# Reading an antibody interface on ribosomal protein uS19

Our target was the small ribosomal subunit protein uS19 from Methanospirillum hungatei JF-1: MAKKVQKKLPRRKEEFTYHGYKIDELRAMSLEDLLPVMPSRARRKVLRGWTIGEEKLLSDIRSNGSRIRTHQRDMIILPEMIGREIEIYNGKEFIRVELQPESVFHYLGEFALTRRRVTHGSAGIGATRSSKFVPLK

We started from this antibody Fv: VH: QVQLVQSGAEVKKPGASVKVSCKAFGYTFRYYDMHWVRQAPGQGLEWVGWIGRDSVTTNYAQKFQGRVTMTRDTSISTAYMELSRLRSDDTAVYYCARTGFFSRTFVIWGQGTMVTVSS VL: DIQMTQSPSSVSASVGDRVTIACRASESISNYLNWYQQRPGKAPQLLIYAASNLKSGVPSRFSGSGSGTDFTLTINSLQPEDFATYYCQQDYGIRLTFGGGTKLEIK

Predicted starting complex, target first:
């Protein structure tokens, strides 16, 4: 078995679930059934309502726009967004991201960093093999 | 317990307008969009349009643009569909339907309202 | 708008038979496809959502499959209450559309 090279392999055939629900199940649920299983930050956001910019993003998702660009980094990733490609502004440019099931109920901005991991590994930044990897003593 | 109850049957003449109501029970009305679907006698289902949970955003099937208006009154948990300049081929059962929170899957249907357009 | 084509338009079958109904989309809709059952004189009822997920309370003899443009609804071992009209519906596009329906009749 020569699979040692495949670090960070995506789990083959493993279907993501969130509190026992598949993404497609979450999409069909009522809010009343969803509230108990949502993270508290997502629950508060939903109950508070969306800003005008967030409503526009939702409208674009629901109209199935092909080039969805947004500045709404504080938007919660909803089940209906999973599998979609969205361009998210990071303060400098738009980063194209395909939303994975594991991202549900996280913030959009978490997936559009100002610097890519490759940039952190470049020789120009050498001393900073990403701060997340360096201190791991 | 969750249900949508629609207004009664209507008979109209060509050129008139009809307004169908759909009252919601058993859930928090302001959290959900409302869709309307019609079915002519002996025919299939036809999506008419949608009004959003913001009570402002609408989208209508192309054939109904300019003739349909969808509204809602959250204070009485009621959605409305008004169709103007009626023609005989608008004779149909009109359903309201509610989706899930994050989908456009029609989970709850009203009982339907028969609208008959005849001279 | 995305056009949905159902086939056959009608099918005659006996209790206990296996029936397969097809639905084809004019463009890829991923798994954004729902199936409804409509008994005569009644409102439609959701059977299957997202191509293959049974709604709670729907008998396991119903199953859905497909992705992209081609989808099927399968009924294993037909029961008397299954004689109805079946519709597919896409919720991928800006405007929602239904298939033309498949009437399942008793033979």
């Amino acid at each position: 078995m020569a699979k040692k090279v495949q670090k960070k392999l995506p789990r083959r055939k493993e279907e993501f679930t969130y509190h026992g629900y598949k993404i497609d199940e979450l999409r069909a649920m009522s809010l009343e059934d969803l509230l108990p299983v949502m993270p508290s930050r997502a629950r508060r956001k939903v109950l508070r309502g969306w800003t005008i910019g967030e409503e526009k993003l939702l409208s674009d998702i629901r109209s199935n726009g092909s080039r969805i660009r947004t500045h709404q980094r504080d938007m919660i990733i909803l089940p209906e967004m999973i599998g979609r490609e969205i361009e998210i502004y990071n303060g400098k440019e738009f980063i194209r991201v395909e939303l994975q099931p594991e991202s549900v109920f996280h913030y959009l901005g978490e997936f559009a960093l100002t610097r890519r991991r490759v940039t952190h590994g470049s020789a120009g930044i050498g001393a900073t093999r990403s701060s997340k990897f360096v201190p791991l003593k | 317990q969750v249900q949508l109850v629609q207004s009664g049957a209507e008979v109209k003449k060509p050129g008139a307008s009809v307004k169908v109501s759909c009252k919601a029970f058993g859930y928090t009305f302001r959290y959900y969009d409302m869709h309307w679907v019609r079915q002519a006698p002996g025919q299939g289902l036809e999506w008419v349009g949608w009004i959003g949970r913001d009570s402002v955003t609408t989208n209508y099937a192309q054939k109904f643009q300019g003739r349909v208006t969808m509204t809602r009154d959250t204070s009485i948990s009621t959605a409305y569909m008004e169709l103007s300049r009626l023609r005989s081929d608008d004779t149909a059962v009109y359903y309201c339907a509610r989706t899930g929170f994050f989908s456009r899957t029609f989970v709850i249907w009203g009982q339907g309202t028969m609208v008959t357009v005849s001279s | 708008d995305i056009q949905m084509t159902q086939s056959p338009s009608s099918v005659s079958a006996s209790v206990g038979d296996r029936v397969t109904i097809a639905c084809r989309a004019s463009e890829s809709i991923s798994n954004y496809l729902n199936w409804y059952q409509q008994r005569p004189g009644k409102a439609p009822q959701l059977l299957i959502y997202a191509a293959s997920n049974l709604k709670s309370g729907v008998p396991s003899r119903f199953s859905g499959s497909g992705s992209g443009t081609d989808f099927t609804l399968t009924i294993n071992s037909l029961q008397p209450e299954d004689f109805a009209t079946y519709y597919c519906q896409q919720d991928y596009g800006i405007r929602l559309t239904f298939g033309g329906g498949t009437k399942l009749e008793i033979k």

Numbering runs sequentially along each chain. Antibody residues carry VH or VL, and unprefixed residues belong to the target. Every structure and every verdict on binding here came from computation, with nothing measured.

Let me show you the site. VH F101 and VH F102, in CDR-H3, lay against a hydrophobic patch that included L31, L34, V46, L78, P79 and F105. VH F101 and VH S103 also made backbone hydrogen bonds with M29 and R27, respectively. VL met the helix around D24 and R27 and extended its CDR-L3 to S63 and N64, while VH R53 and VH R104 sat by R62.

## The rim of the site

We began with VL Y49H and VL N53D, a pair predicted to be strongly deleterious. The framework tyrosine had rested against E25 and A28, and the asparagine had hydrogen-bonded to K22. The variant could not be placed reliably, but a smaller ring and a new negative charge near D24 and E25 were both plausible liabilities.

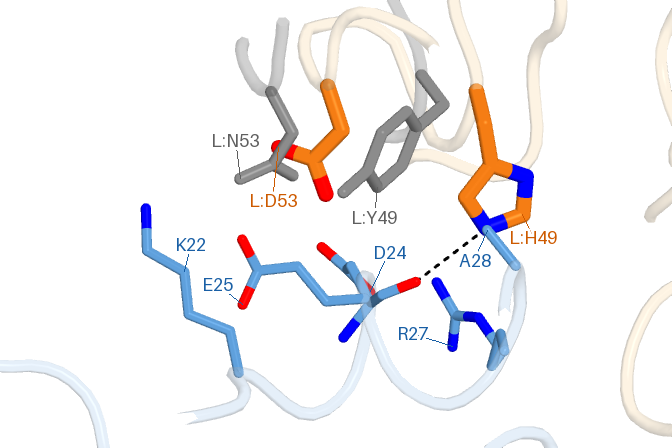
VL Y49H and VL N53D near K22, D24, E25 and A28, with old side chains in gray, new ones in orange and target residues in blue. These views use one predicted model apiece and draw its polar contacts as dashes; the text counts only contacts that most of the models share.

Next came VH Y32H with VL Y92T, predicted to be deleterious relative to the start. VH Y32 had hydrogen-bonded to E32 and the backbone of L31, while VL Y92 had leaned on N64. With two changes and an uncertain structure, we could not tell which tyrosine was missed.

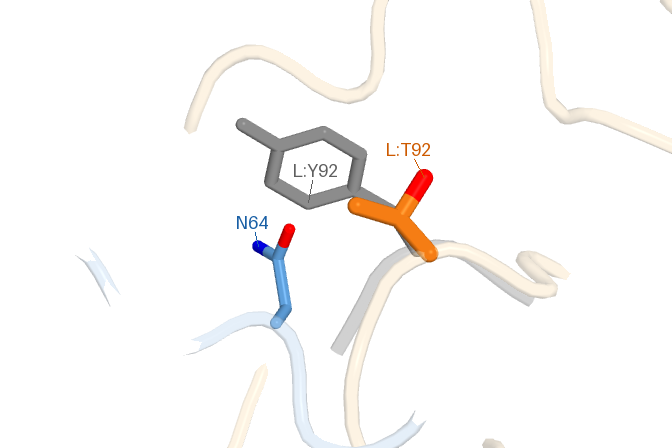
VL Y92T beside N64, with the variant laid onto the earlier design's pose.

Pairing VL Y92T with VH R53W was predicted to be neutral. The tryptophan removed a positive charge near R62 and packed against W50, L58 and R62. VL T92 traded packing on N64 for a backbone hydrogen bond to it, and VL I94 lost touch with S63. Gains and losses may have cancelled, and we kept the starting design.

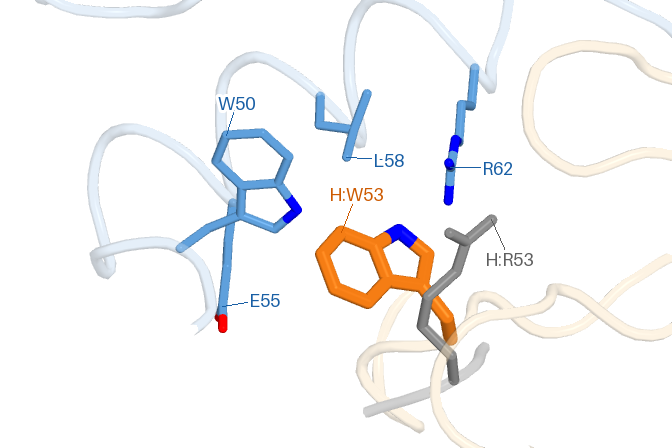
VH R53W among W50, E55, L58 and R62.

VL I94F, on its own, was predicted to be deleterious. The isoleucine had packed against S63. A bulkier ring may have fitted poorly in the loop as it then stood, but there was no dependable model of the new contacts.

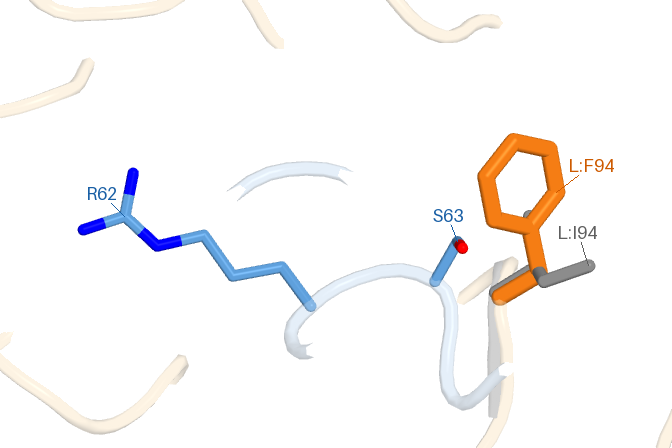
VL I94F near R62 and S63, with the variant superimposed on the earlier design's pose.

## CDR-H3 and the surface around R27

For VH G100K with VL I94S, the prediction was strongly deleterious. The glycine had only grazed R27, A28 and M29, and the isoleucine had met S63. The new arrangement was uncertain. Lysine may have crowded CDR-H3, though the serine could have shared the blame.

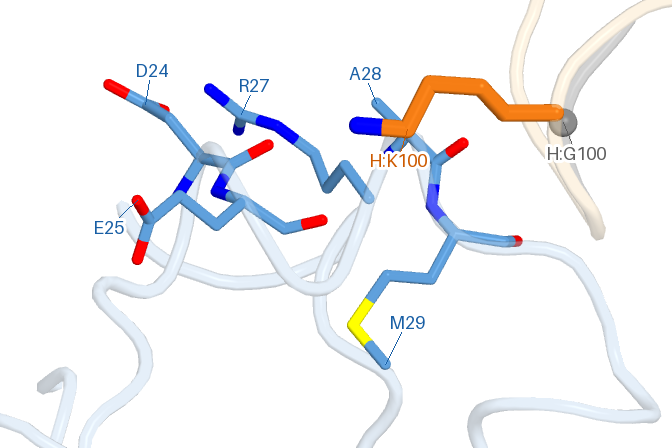
VH G100K near R27, A28 and M29, with the variant laid onto the earlier design's pose.

The single change VH F101L was predicted to be deleterious. The phenylalanine had nestled against L31, L34 and V46 while its backbone bonded to M29. Although the variant's position remained unclear, leucine is hydrophobic too, so the size and shape of the ring probably mattered.

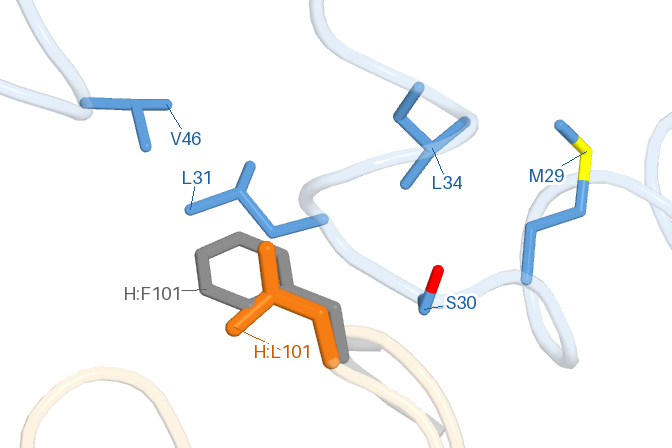
VH F101L by M29, L31, L34 and V46, with the variant placed on the earlier design's pose.

VL Y32F was predicted to be strongly beneficial and gave us a new best design so far. The tyrosine had both packed on R27 and hydrogen-bonded to it. Phenylalanine gave up the bond, kept the packing and also reached E80. Elsewhere, VH Y32 settled against L31, and VH R53 exchanged its closeness to R62 for a hydrogen bond to the V46 backbone.

Why would losing a hydrogen bond help? A hydroxyl must shed water and find the right geometry at an interface, and this one may have cost more than it returned.

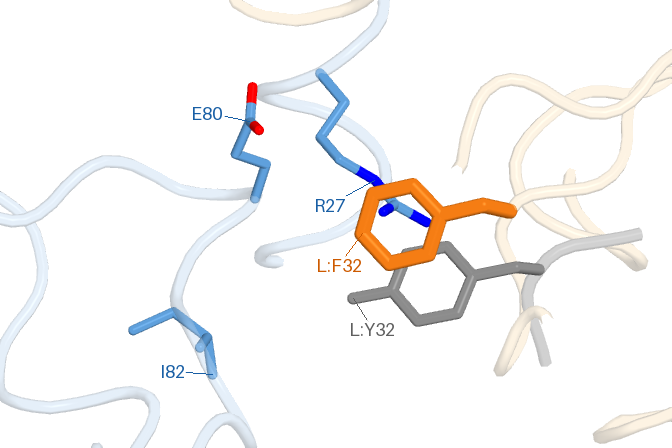
VL Y32F beside R27, E80 and I82.

## The R62 to N64 stretch and the D24 helix

On that background, VH R104V with VL I94T was predicted to be strongly deleterious. The arginine had packed against R62 despite their like charges, whereas valine hardly reached it. VL T94 kept the backbone bond to R62 that the isoleucine now made, but its packing shifted from S59 to S63. The recently gained contacts with L31, V46 and E80 disappeared, so the cost may have been spread across the interface.

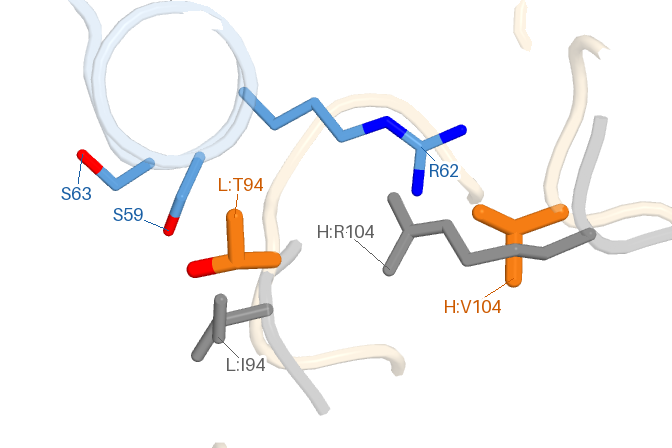
VL I94T and VH R104V near S59, R62 and S63.

The next step, VL Y92E, was predicted to be strongly deleterious. In the best design so far, this tyrosine packed against and hydrogen-bonded to both N64 and R84. Glutamate merely brushed N64 and formed no salt bridge with R84. It seems to have brought in a charge without finding it a partner.

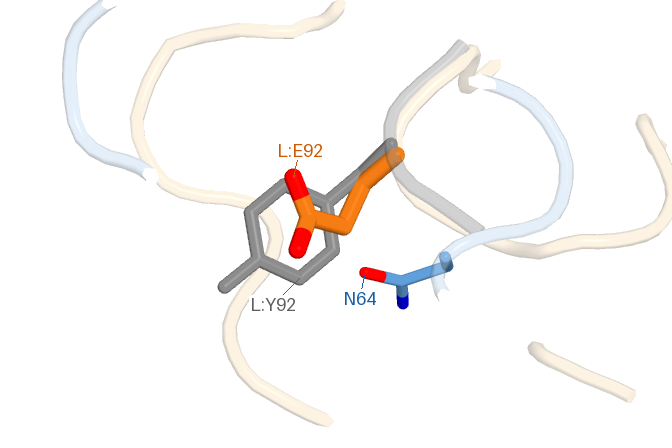
VL Y92E beside N64, with the old binder laid onto the new pose.

A strongly deleterious effect was predicted for VH R98L with VL Y49P. The arginine had scarcely met S30, while the tyrosine had covered E25 and A28. No trustworthy placement emerged. Proline removed the ring and may have distorted the framework, but the arginine could also have been supporting CDR-H3.

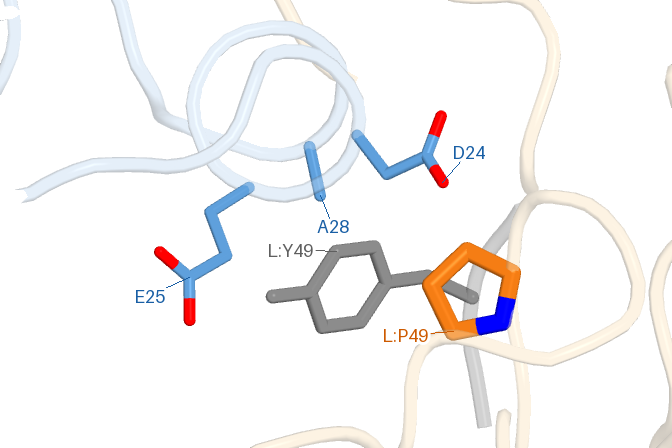
VL Y49P near D24, E25 and A28.

Together, VL G93V and VL I94F were predicted to be beneficial, and both were carried forward. Where glycine had only skimmed R62, valine packed against R62, S63 and N64. VL F94 kept the packing and backbone bond with R62 but let go of S59. VH R104 gained a salt bridge with E80, and VL F32 shifted from E80 to R84.

Recall that VL I94F alone had been predicted to be deleterious. That makes the valine a tempting explanation, but the background now included VL Y32F, so we could not assign the credit.

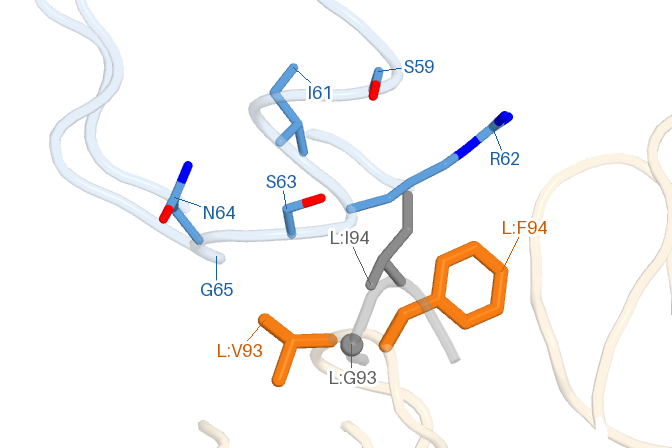
VL G93V and VL I94F along S59, R62, S63 and N64.

## The hydrophobic patch and the surface around R84

VH F102L was predicted to be strongly deleterious. The phenylalanine had spanned L34, M38, V46, L78, P79 and F105, and leucine retained only L34, P79 and F105. The simplest reading was that the smaller side chain left part of the patch unfilled.

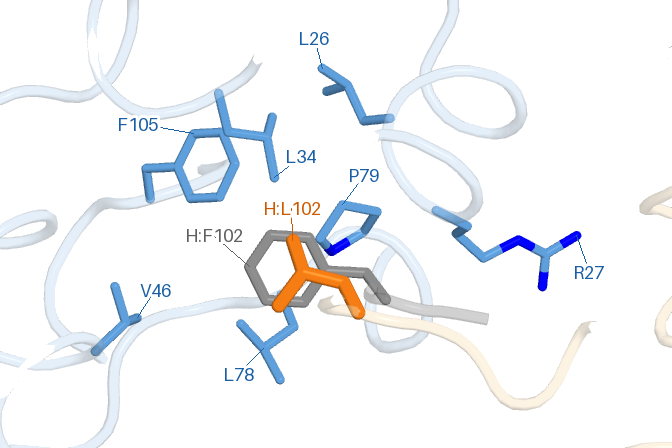
VH F102L among L34, V46, L78, P79 and F105.

Then came VH R104Q with VL S30L, which were predicted to be beneficial and joined the best design so far. Glutamine gave up the E80 salt bridge and made little contact with R62, but it removed a positive charge near R62 and R84. Leucine packed against G83 and R84, where serine had made no lasting contact. VH F102 also gained a backbone bond with R27. Less repulsion, more packing or both could have been responsible.

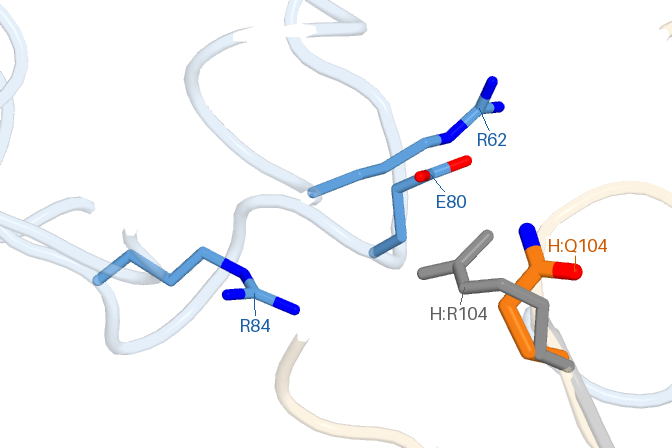
VH R104Q near R62, E80 and R84.

For VL Y92F the prediction was neutral, so the tyrosine stayed. Phenylalanine lost the hydrogen bond to S66 but preserved the packing on G65 and R84 and the backbone bond to R84. Here the hydroxyl apparently added little.

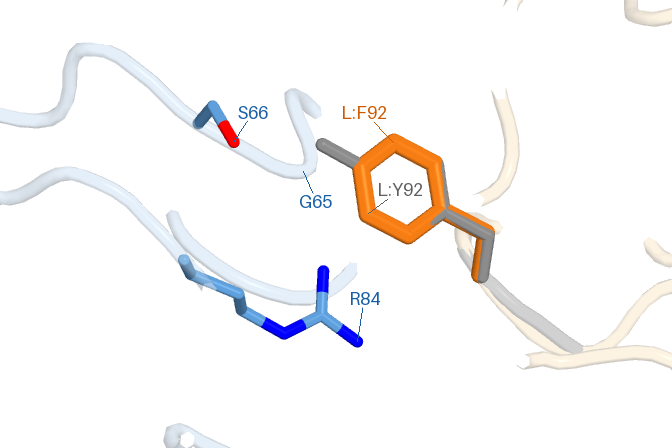
VL Y92F beside G65, S66 and R84.

Combining VH F102I with VH Q104K was predicted to be strongly deleterious. The first change replaced the ring spanning the hydrophobic patch, and the second restored a positive charge where glutamine had lightly touched R62. Either could have hurt, and the modelled complex was too uncertain to tell us more.

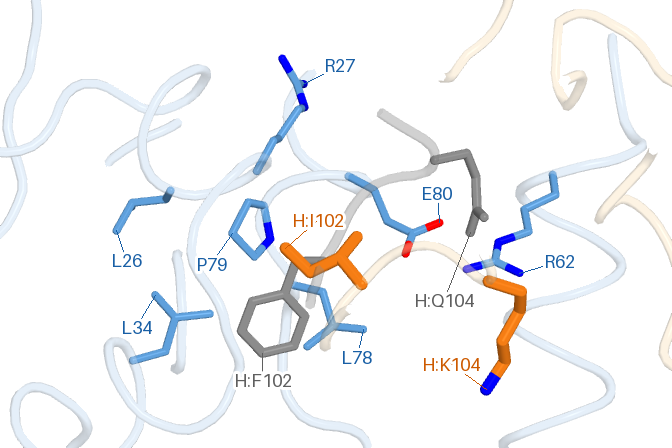
VH F102I and VH Q104K with L34, R62, L78, P79 and E80.

## The loops around R27

Reverting two positions, through VL F32Y and VL V93G, was predicted to be strongly deleterious. Tyrosine kept the packing on R27 and R84 and added hydrogen bonds to the backbones of E80 and I82. Glycine largely withdrew from R62, S63 and N64, and VH F102 lost its backbone bond with R27. Notice that the new polar contacts, even with a salt bridge from VH D33 to R62, apparently failed to compensate.

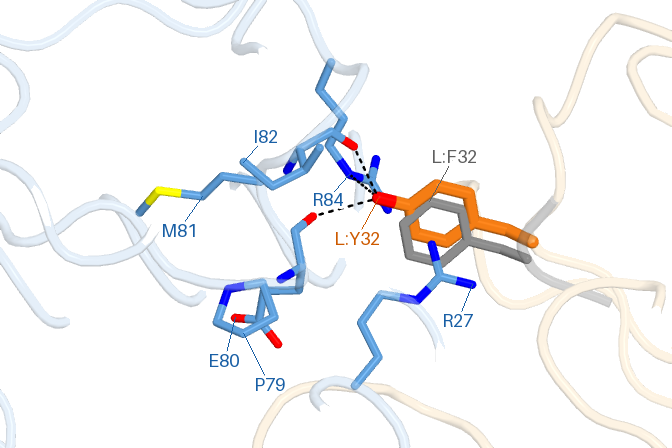
VL F32Y near R27, E80, I82 and R84.

VH G100I was predicted to be strongly deleterious. Isoleucine packed against A28 and M29, which glycine had only grazed, but the backbone bonds from VH F101 to M29 and from VH F102 to R27 were lost. A bulky side chain here probably displaced the loop, which would also fit the earlier step with lysine.

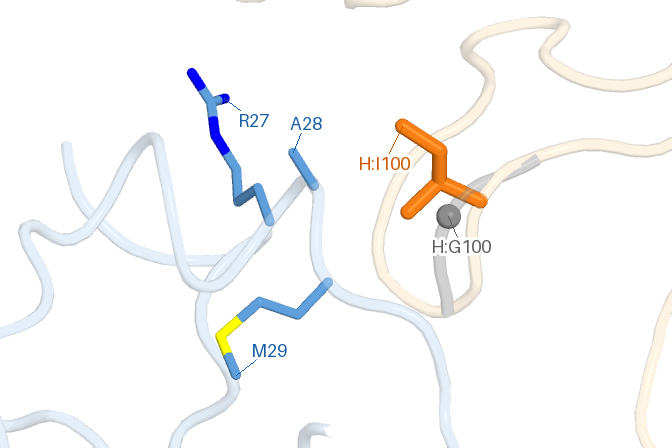
VH G100I beside R27, A28 and M29.

## The whole interface

The best design overall carried VH R104Q with VL S30L, VL Y32F, VL G93V and VL I94F. Together these changes were predicted to be strongly beneficial relative to the start, and the interface was modelled with confidence.

Its sequence was: VH: QVQLVQSGAEVKKPGASVKVSCKAFGYTFRYYDMHWVRQAPGQGLEWVGWIGRDSVTTNYAQKFQGRVTMTRDTSISTAYMELSRLRSDDTAVYYCARTGFFSQTFVIWGQGTMVTVSS VL: DIQMTQSPSSVSASVGDRVTIACRASESILNFLNWYQQRPGKAPQLLIYAASNLKSGVPSRFSGSGSGTDFTLTINSLQPEDFATYYCQQDYVFRLTFGGGTKLEIK

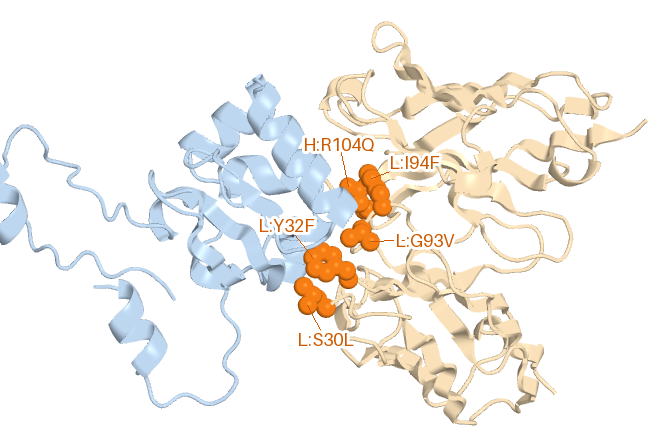
The final complex, with the target in pale blue, the binder in pale orange and side chains that differ from the start as orange spheres.

So what did this target want? At the center, the predictions favored phenylalanine at VH 101 and VH 102 to cover the hydrophobic patch. They favored glycine at VH 100, probably because it let the CDR-H3 backbone bond to R27 and M29.

Around that center, they favored a ring without a hydroxyl at VL 32 against R27, and accepted either tyrosine or phenylalanine at VL 92. Two further preferences emerged only as pairs: valine and phenylalanine at VL 93 and VL 94 along R62 to N64, and uncharged glutamine at VH 104 with leucine at VL 30. The tyrosines at VH 32 and VL 49 and the asparagine at VL 53 looked worth keeping, though none was changed alone.

The predictions argued against shrinking the central rings, adding bulk at VH 100 or placing glutamate at VL 92. On this surface, they generally favored close packing and intact backbone bonds over extra side-chain hydrogen bonds.